Researcher: The target is D,D-heptose 1,7-bisphosphate phosphatase from Actinomycetes.

Target sequence: MHRAAAPEPVLAVLFDRDDTIIEDGPFLNDPNGVRPRPGAERALRALRDRGLLVAVVTNQSGVARGLITTDQLREVNAEVDAQLGPFDSWQVCVHDDADGCECRKPRPGMVLAAAAALGVPPERCVMIGDTGGDVNAGLAAGAAAVLVPTARTRAEEVDAASAHPRARVADTITDAVHAVLREAR

Starting minibinder: MRYRYTRIYYLPPVRTPSGAEYYVYEVEGYLVDDRGRRTPQTEPVAFRREGRWRRLDALLRFLRER

Folding the sequences together gives this model.
């Protein structure tokens, strides 16, 4: 008789910033432009009430492209932290694809560093975002992942997340967090 | 006092005139005193790139040791 193994409880949830917890603003450089997505505050509160750690993991190549400054990015991120935080960790990669780094999503470096900074194994983390890059960064680090599609999400990214044993697709950030909390039991 | 890292910015690499390459991070956090008061701290961190060295191994050791 085959029996499914009980998963280890989730200890931390890592979020993409843009199109996941805030509305996307291309190359957002002004904290006055920060707009939380519907349900983000409630979802984060539910996680915190259960004692889970929360972090942000974001690619911000606008810095490498000269479209935003690092100081502007810090100001935007401080405003996100003020409206939706405090987050237990932030991982912010300013590299372009041409930099050949290991940190920029879909590579796992920021997820691994977030887990280390939080003091948890990456296998006890869930990465939540709206692109295949978010899912793949989480999976490559050994974490689970939840895809919350937006208009920019490609159909093959949805299909891939649906098929992977450590990934899933949720309709909203609220649904993603509810699924995480059920499995954290 | 305890130091808590909260933010890591993965900055562009720096190359010296001799050709050495450094991976550069800006690590932000705060010190927490025994009353829970927080004092912000920012620490620039750079690790030299060597051979098959993976840039994240040094950062991960740094985070675990602090």
């Amino acid at each position: 008789m085959h029996r499914a193994a009980a998963p280890e409880p989730v200890l931390a949830v890592l979020f993409d910033r843009d199109d996941t917890i805030i509305e996307d603003g291309p190359f957002l450089n002004d904290p006055n432009g920060v707009r939380p997505r519907p349900g983000a505050e409630r979802a984060l509160r539910a996680l915190r009430d259960r004692g889970l750690l929360v972090a942000v993991v974001t690619n911000q190549s606008g810095v490498a492209r000269g479209l935003i400054t690092t100081d502007q990015l810090r100001e935007v991120n401080a405003e996100v932290d003020a409206q939706l935080g405090p987050f237990d960790s932030w991982q912010v990669c300013v590299h372009d694809d041409a930099d050949g780094c290991e940190c920029r999503k879909p590579r796992p470096g920021m997820v691994l560093a977030a887990a280390a900074a939080l003091g948890v194994p990456p296998e006890r983390c869930v990465m939540i975002g709206d692109t295949g890059g978010d899912v793949n960064a989480g999976l490559a680090a050994g974490a689970a992942a939840v895809l919350v599609p937006t208009a920019r999400t490609r159909a093959e990214e949805v299909d891939a997340a649906s098929a992977h044993p450590r990934a899933r697709v949720a309709d909203t950030i609220t649904d993603a967090v509810h699924a995480v909390l059920r499995e954290a039991r | 006092m305890r130091y808590r890292y909260t933010r890591i910015y993965y900055l562009p690499p720096v190359r010296t005139p001799s050709g050495a390459e450094y991976y550069v991070y800006e690590v932000e956090g705060y010190l927490v005193d025994d009353r829970g008061r927080r004092t912000p701290q920012t620490e620039p961190v750079a690790f030299r790139r060597e051979g098959r060295w993976r840039r994240l191994d040094a950062l991960l050791r740094f985070l675990r040791e602090r």

Modeller: Every structure and binding effect discussed here is computed, not measured.

Researcher: The binder's Pro44, in its fourth strand, has no lasting contact with the target. How would lysine in its place change predicted engagement?

Modeller: It strengthens predicted engagement, so this variant becomes the incumbent, the design we build on. Lys44 makes no lasting contact either, though binder Tyr5 now rests against target Ala117. The benefit is presumably indirect.

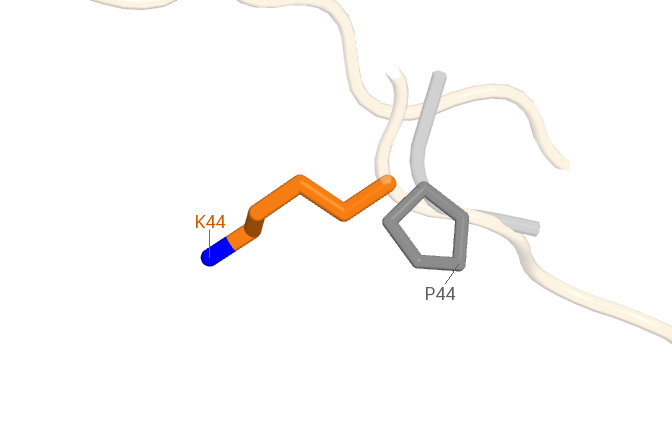
Lysine in place of Pro44, with the old side chain gray and the new one orange; target residues, blue in close-ups, are too distant to appear here. Dashes in these pictures mark polar contacts in a single prediction; the discussion ignores those that don't recur across predictions.

Researcher: Binder Arg52 lies against target Glu102 and forms a salt bridge with it. Would asparagine in place of Arg52 be preferred over the incumbent?

Modeller: No, the incumbent is predicted to bind better. Asn52 lets go of the target, and the binder's Tyr5 contact disappears, although its Leu63 meets target Ala113. Losing this loop's charge pair is the likely cost.

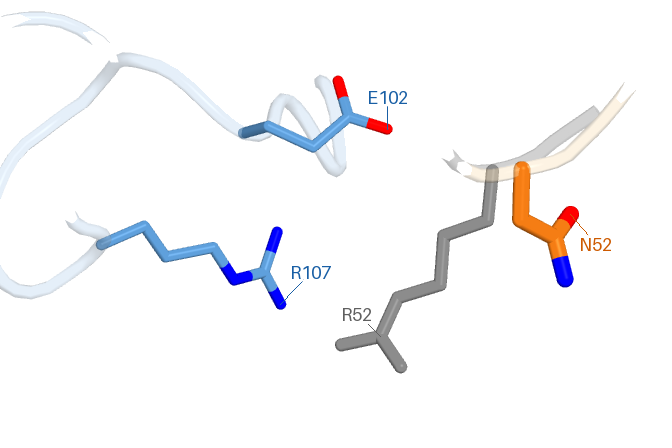
Asparagine in place of Arg52, with target Glu102 and Arg107.

Researcher: Do aspartate in place of Ser18, glutamate in place of Ala20 and tyrosine in place of Phe62 improve modelled recognition? None of the original binder residues consistently touches the target.

Modeller: Yes, modelled recognition improves, and all three mutations carry forward. The new residues also stay off the target, so the contacts don't explain the gain.

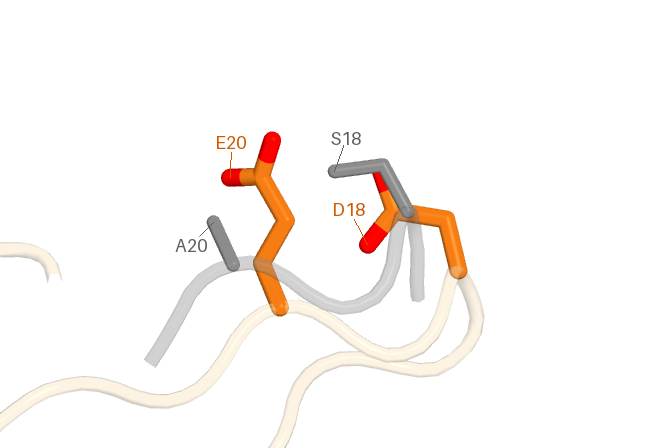
Aspartate in place of Ser18 and glutamate in place of Ala20, with no target residue near enough to show.

Researcher: Binder Tyr5 touches target Ala117 and hydrogen-bonds to its backbone, Ile8 pairs backbones with target Trp90 and Val92, and Pro13 meets target Asp99. How would valine in place of Tyr5, serine in place of Ile8 and histidine in place of Pro13 change engagement?

Modeller: They greatly weaken predicted engagement, and the binder can't be placed reliably. Smaller side chains may undermine its first strand, but no single mutation can be blamed.

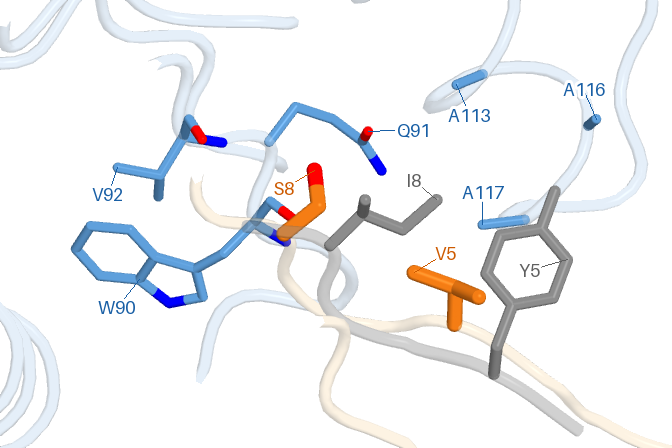
Valine in place of Tyr5 and serine in place of Ile8, overlaid on the incumbent's pose, with target Trp90, Gln91, Val92 and Ala117.

Researcher: Binder Ile8 makes those backbone hydrogen bonds to target Trp90 and Val92. Would a variant with only threonine in its place be preferred?

Modeller: No, the incumbent is expected to bind far better. The backbone bonds survive, binder Glu28 gains a salt bridge to target Arg74, and binder Leu60 reaches target Leu112. Those contacts don't explain the drop; perhaps the position needs isoleucine's larger nonpolar side chain.

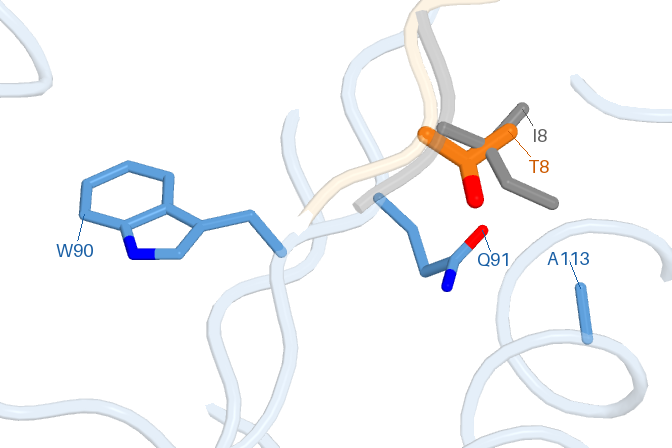
Threonine in place of Ile8, with target Trp90, Gln91 and Ala113.

Researcher: Binder Arg54 only grazes target Glu102. Does lysine in its place improve recognition?

Modeller: No, computed recognition worsens. Lys54 keeps the charge but holds no contact, so arginine's longer reach and broader charged tip may matter in this loop.

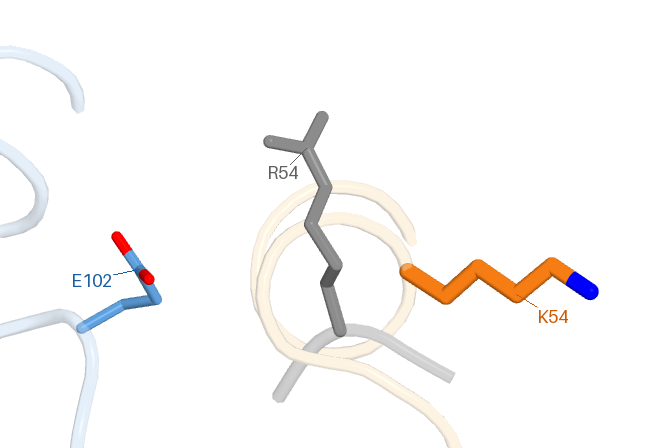
Lysine in place of Arg54, with target Glu102.

Researcher: Binder Ile8 pairs with the target's strand, while Leu56 and Leu60 in the binder's helix sit against target Gly109 and Ala113, respectively. How would valine in place of Ile8, tyrosine in place of Leu56 and proline in place of Leu60 change engagement?

Modeller: Predicted engagement is much weaker. Val8 keeps the pairing and touches target Gln91, but both helix positions disengage, and binder Tyr5 leaves target Ala117. Proline may distort the helix and tyrosine may fit poorly, though the three effects can't be separated.

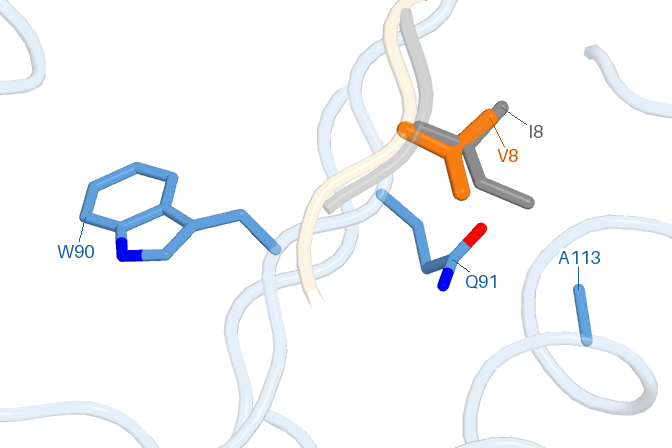
Valine in place of Ile8, with target Trp90, Gln91 and Ala113.

Researcher: Binder Tyr9 nestles against target Leu73, Arg74 and Val92 and hydrogen-bonds to Asn77. Binder Glu26 forms a salt bridge with that arginine, and Leu60 meets target Ala113. Would glutamate in place of Tyr9, tryptophan in place of Glu26 and valine in place of Leu60 be preferred?

Modeller: No, the incumbent is predicted to bind far better. No dependable arrangement emerges, plausibly because an aromatic contact, a charge pair and some helix bulk go at once.

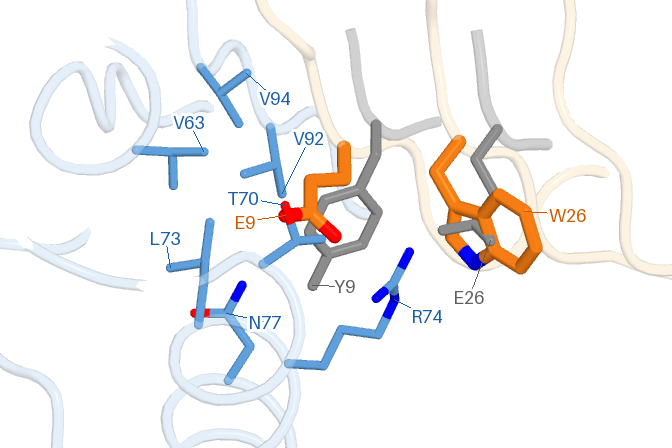
Glutamate in place of Tyr9 and tryptophan in place of Glu26, overlaid on the incumbent's pose, with target Leu73, Arg74, Asn77 and Val92.

Researcher: Do phenylalanine in place of Tyr9, valine in place of Leu56 and isoleucine in place of Leu60 improve recognition? The tyrosine occupies that patch by target Asn77, and the leucines touch target Gly109 and Ala113.

Modeller: No, modelled recognition worsens sharply, leaving the binder's position uncertain. Phenylalanine lacks the hydrogen-bonding hydroxyl, and beta-branched residues suit helices less well than leucine. Either could contribute.

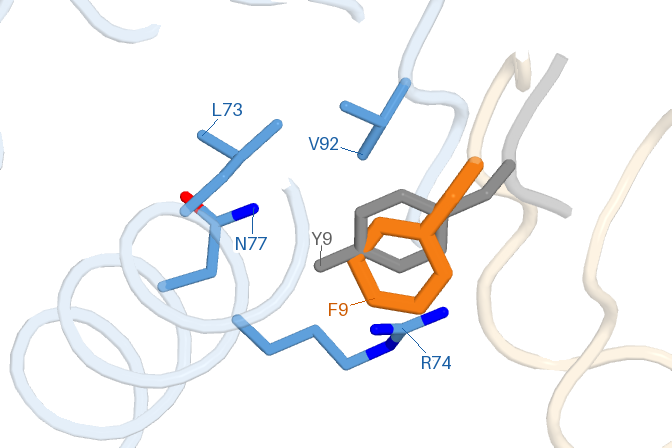
Phenylalanine in place of Tyr9, overlaid on the incumbent's pose, with target Leu73, Arg74, Asn77 and Val92.

Researcher: How would alanine in place of Leu60, which leans on target Ala113, change engagement?

Modeller: It weakens predicted engagement. Ala60 loses the contact, probably because a methyl group is too short to reach the target's helix.

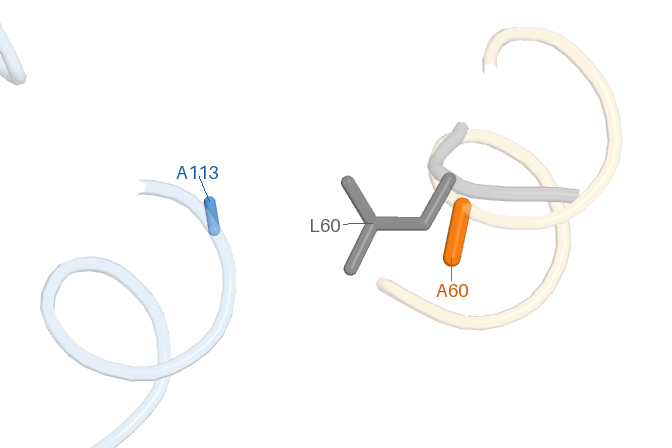
Alanine in place of Leu60, with target Ala113.

Researcher: Backbone hydrogen bonds link binder Thr6 to target Ser89 and Trp90, and binder Leu11 to target His95. Binder Arg55 brushes target Glu102. Would leucine in place of Thr6, tyrosine in place of Leu11 and lysine in place of Arg55 be preferred?

Modeller: No, computed binding strongly favors the incumbent. The variant finds no convincing placement. Changes at both ends of the pairing segment may disturb it, but the cause isn't isolated.

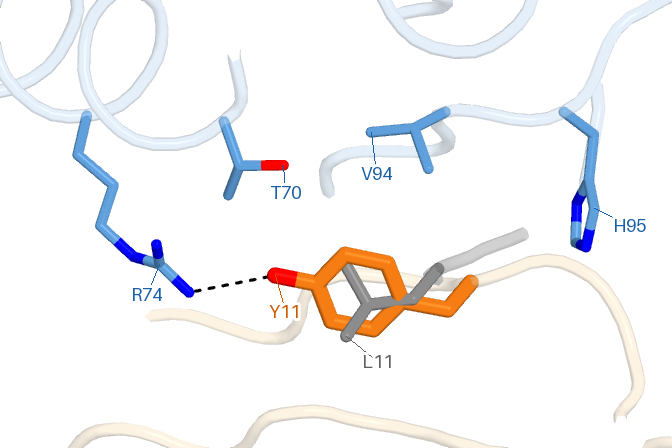
Tyrosine in place of Leu11, with target Thr70, Arg74, Val94 and His95.

Researcher: Does isoleucine in place of Tyr9 improve recognition? The tyrosine contacts target Leu73, Arg74, Asn77 and Val92.

Modeller: No, predicted recognition is far worse, with no trustworthy docking. Being hydrophobic seems insufficient here; the patch probably suits a flat ring with a polar tip.

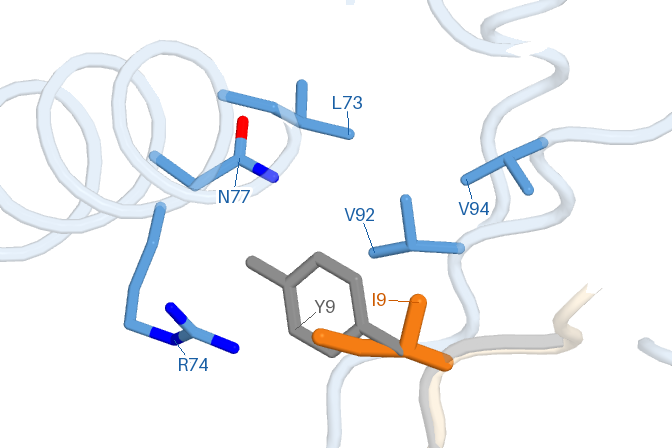
Isoleucine in place of Tyr9, with target Leu73, Arg74, Asn77 and Val92.

Researcher: Binder Leu56 rests on target Gly109. How would lysine in its place change engagement?

Modeller: It greatly weakens modelled engagement. Lys56 lies against target Glu102 instead, without a salt bridge. The surface at the glycine likely prefers nonpolar cover to a charge.

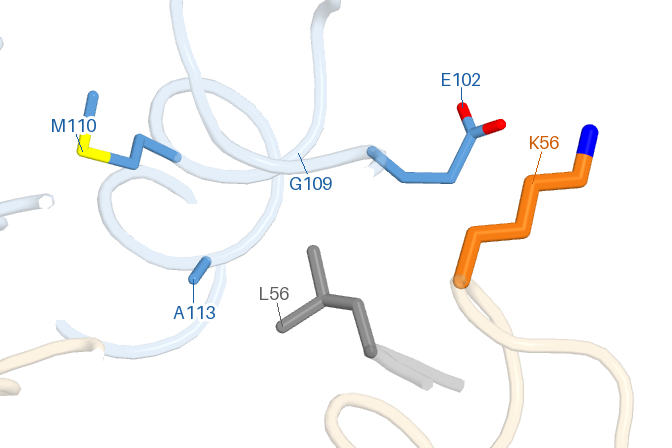
Lysine in place of Leu56, with target Glu102, Gly109, Met110 and Ala113.

Researcher: Binder Glu21 and Trp53 have no persistent target contact, and Arg55 just skims target Glu102. Would aspartate in place of Glu21, glutamate in place of Trp53 and serine in place of Arg55 be preferred?

Modeller: Yes, this variant is predicted to bind better and becomes the incumbent. None of the new residues holds the target, but binder Tyr23 now meets target Cys101. A local rearrangement may help, with no one mutation earning the credit.

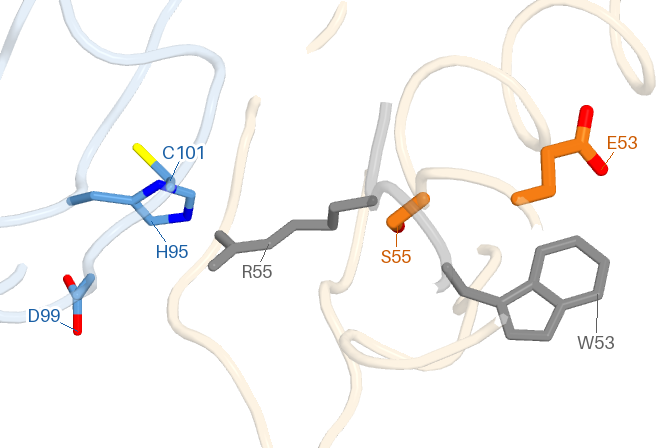
Serine in place of Arg55 and glutamate in place of Trp53, with target His95, Asp99 and Cys101.

Researcher: Binder Tyr10 sits among target Gln91, Val92, Cys93, Cys103 and Met110. It hydrogen-bonds to that glutamine and makes backbone bonds with target Val92, Val94 and His95. Does proline in its place improve recognition?

Modeller: No, computed recognition falls steeply, and no reliable complex emerges. Proline removes both the ring and the backbone amide hydrogen, probably spoiling packing and strand pairing together.

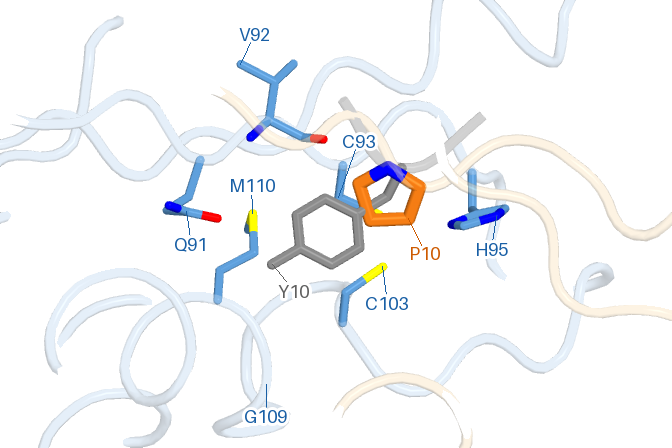
Proline in place of Tyr10, with target Gln91, Val92, Cys93, Cys103 and Met110.

Researcher: Binder Ile8 now touches target Gln91 besides pairing with Trp90 and Val92. How would valine alone in its place change engagement?

Modeller: It greatly weakens predicted engagement. Val8 keeps the same contacts, so they offer no explanation. As with threonine, lost bulk may matter, even when the replacement is nonpolar.

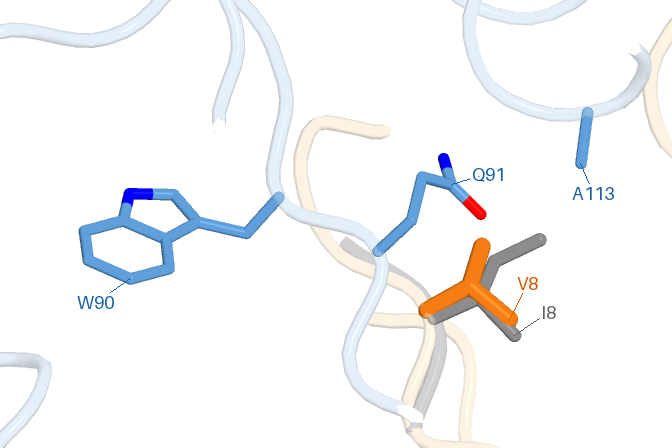
Valine in place of Ile8, with target Trp90, Gln91 and Ala113.

Researcher: Would threonine in place of Tyr10 be preferred? That tyrosine bonds along the target's strand and reaches its Cys103 and Met110.

Modeller: No, the incumbent is expected to bind far better, and the variant's placement is unresolved. Threonine suits strands and keeps the amide hydrogen, which suggests that the large aromatic side chain itself matters.

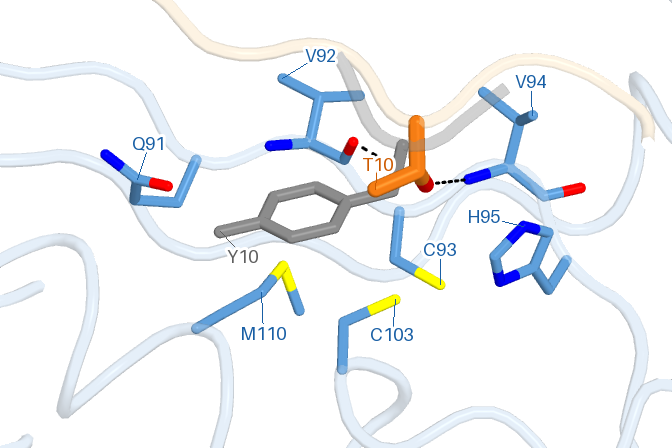
Threonine in place of Tyr10, with target Gln91, Cys93, Cys103 and Met110.

Researcher: Which design comes out best overall?

Modeller: The incumbent carrying Asp18, Glu20, Asp21, Lys44, Glu53, Ser55 and Tyr62, which is predicted to bind far better than the start.

Its sequence: MRYRYTRIYYLPPVRTPDGEDYYVYEVEGYLVDDRGRRTPQTEKVAFRREGRERSLDALLRYLRER

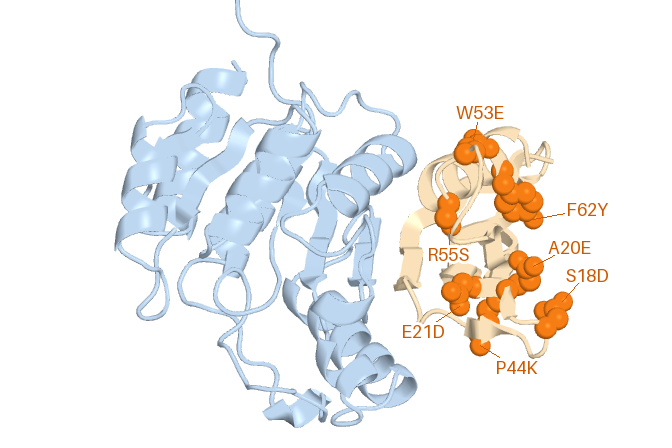
The final complex, with the target pale blue, the binder pale orange and side chains that differ from the start as orange spheres.

Researcher: What does this target want from a binder?

Modeller: The predictions favor a binder strand, positions 6 to 10, that pairs with the target's backbone from Trp90 to Val94. On it they favor isoleucine's full bulk at 8, tyrosine at 9 against target Leu73, Arg74 and Asn77, and tyrosine at 10 reaching target Cys103 and Met110. In the binder's helix, leucines at 56 and 60 suit the target's small Gly109 and Ala113.

Around that core, the predictions prefer binder arginines at 52 and 54, near target Glu102, though only Arg54 keeps the salt bridge in the final model. That model also pairs binder Arg7 with target Asp81 and binder Glu26 with target Arg74, while binder Tyr23 hydrogen-bonds to the target's backbone from Asp99 to Cys101.

Avoid shrinking the core side chains, or putting charge or proline among them. The predicted gains all come from mutating positions with little or no target contact while leaving that core intact.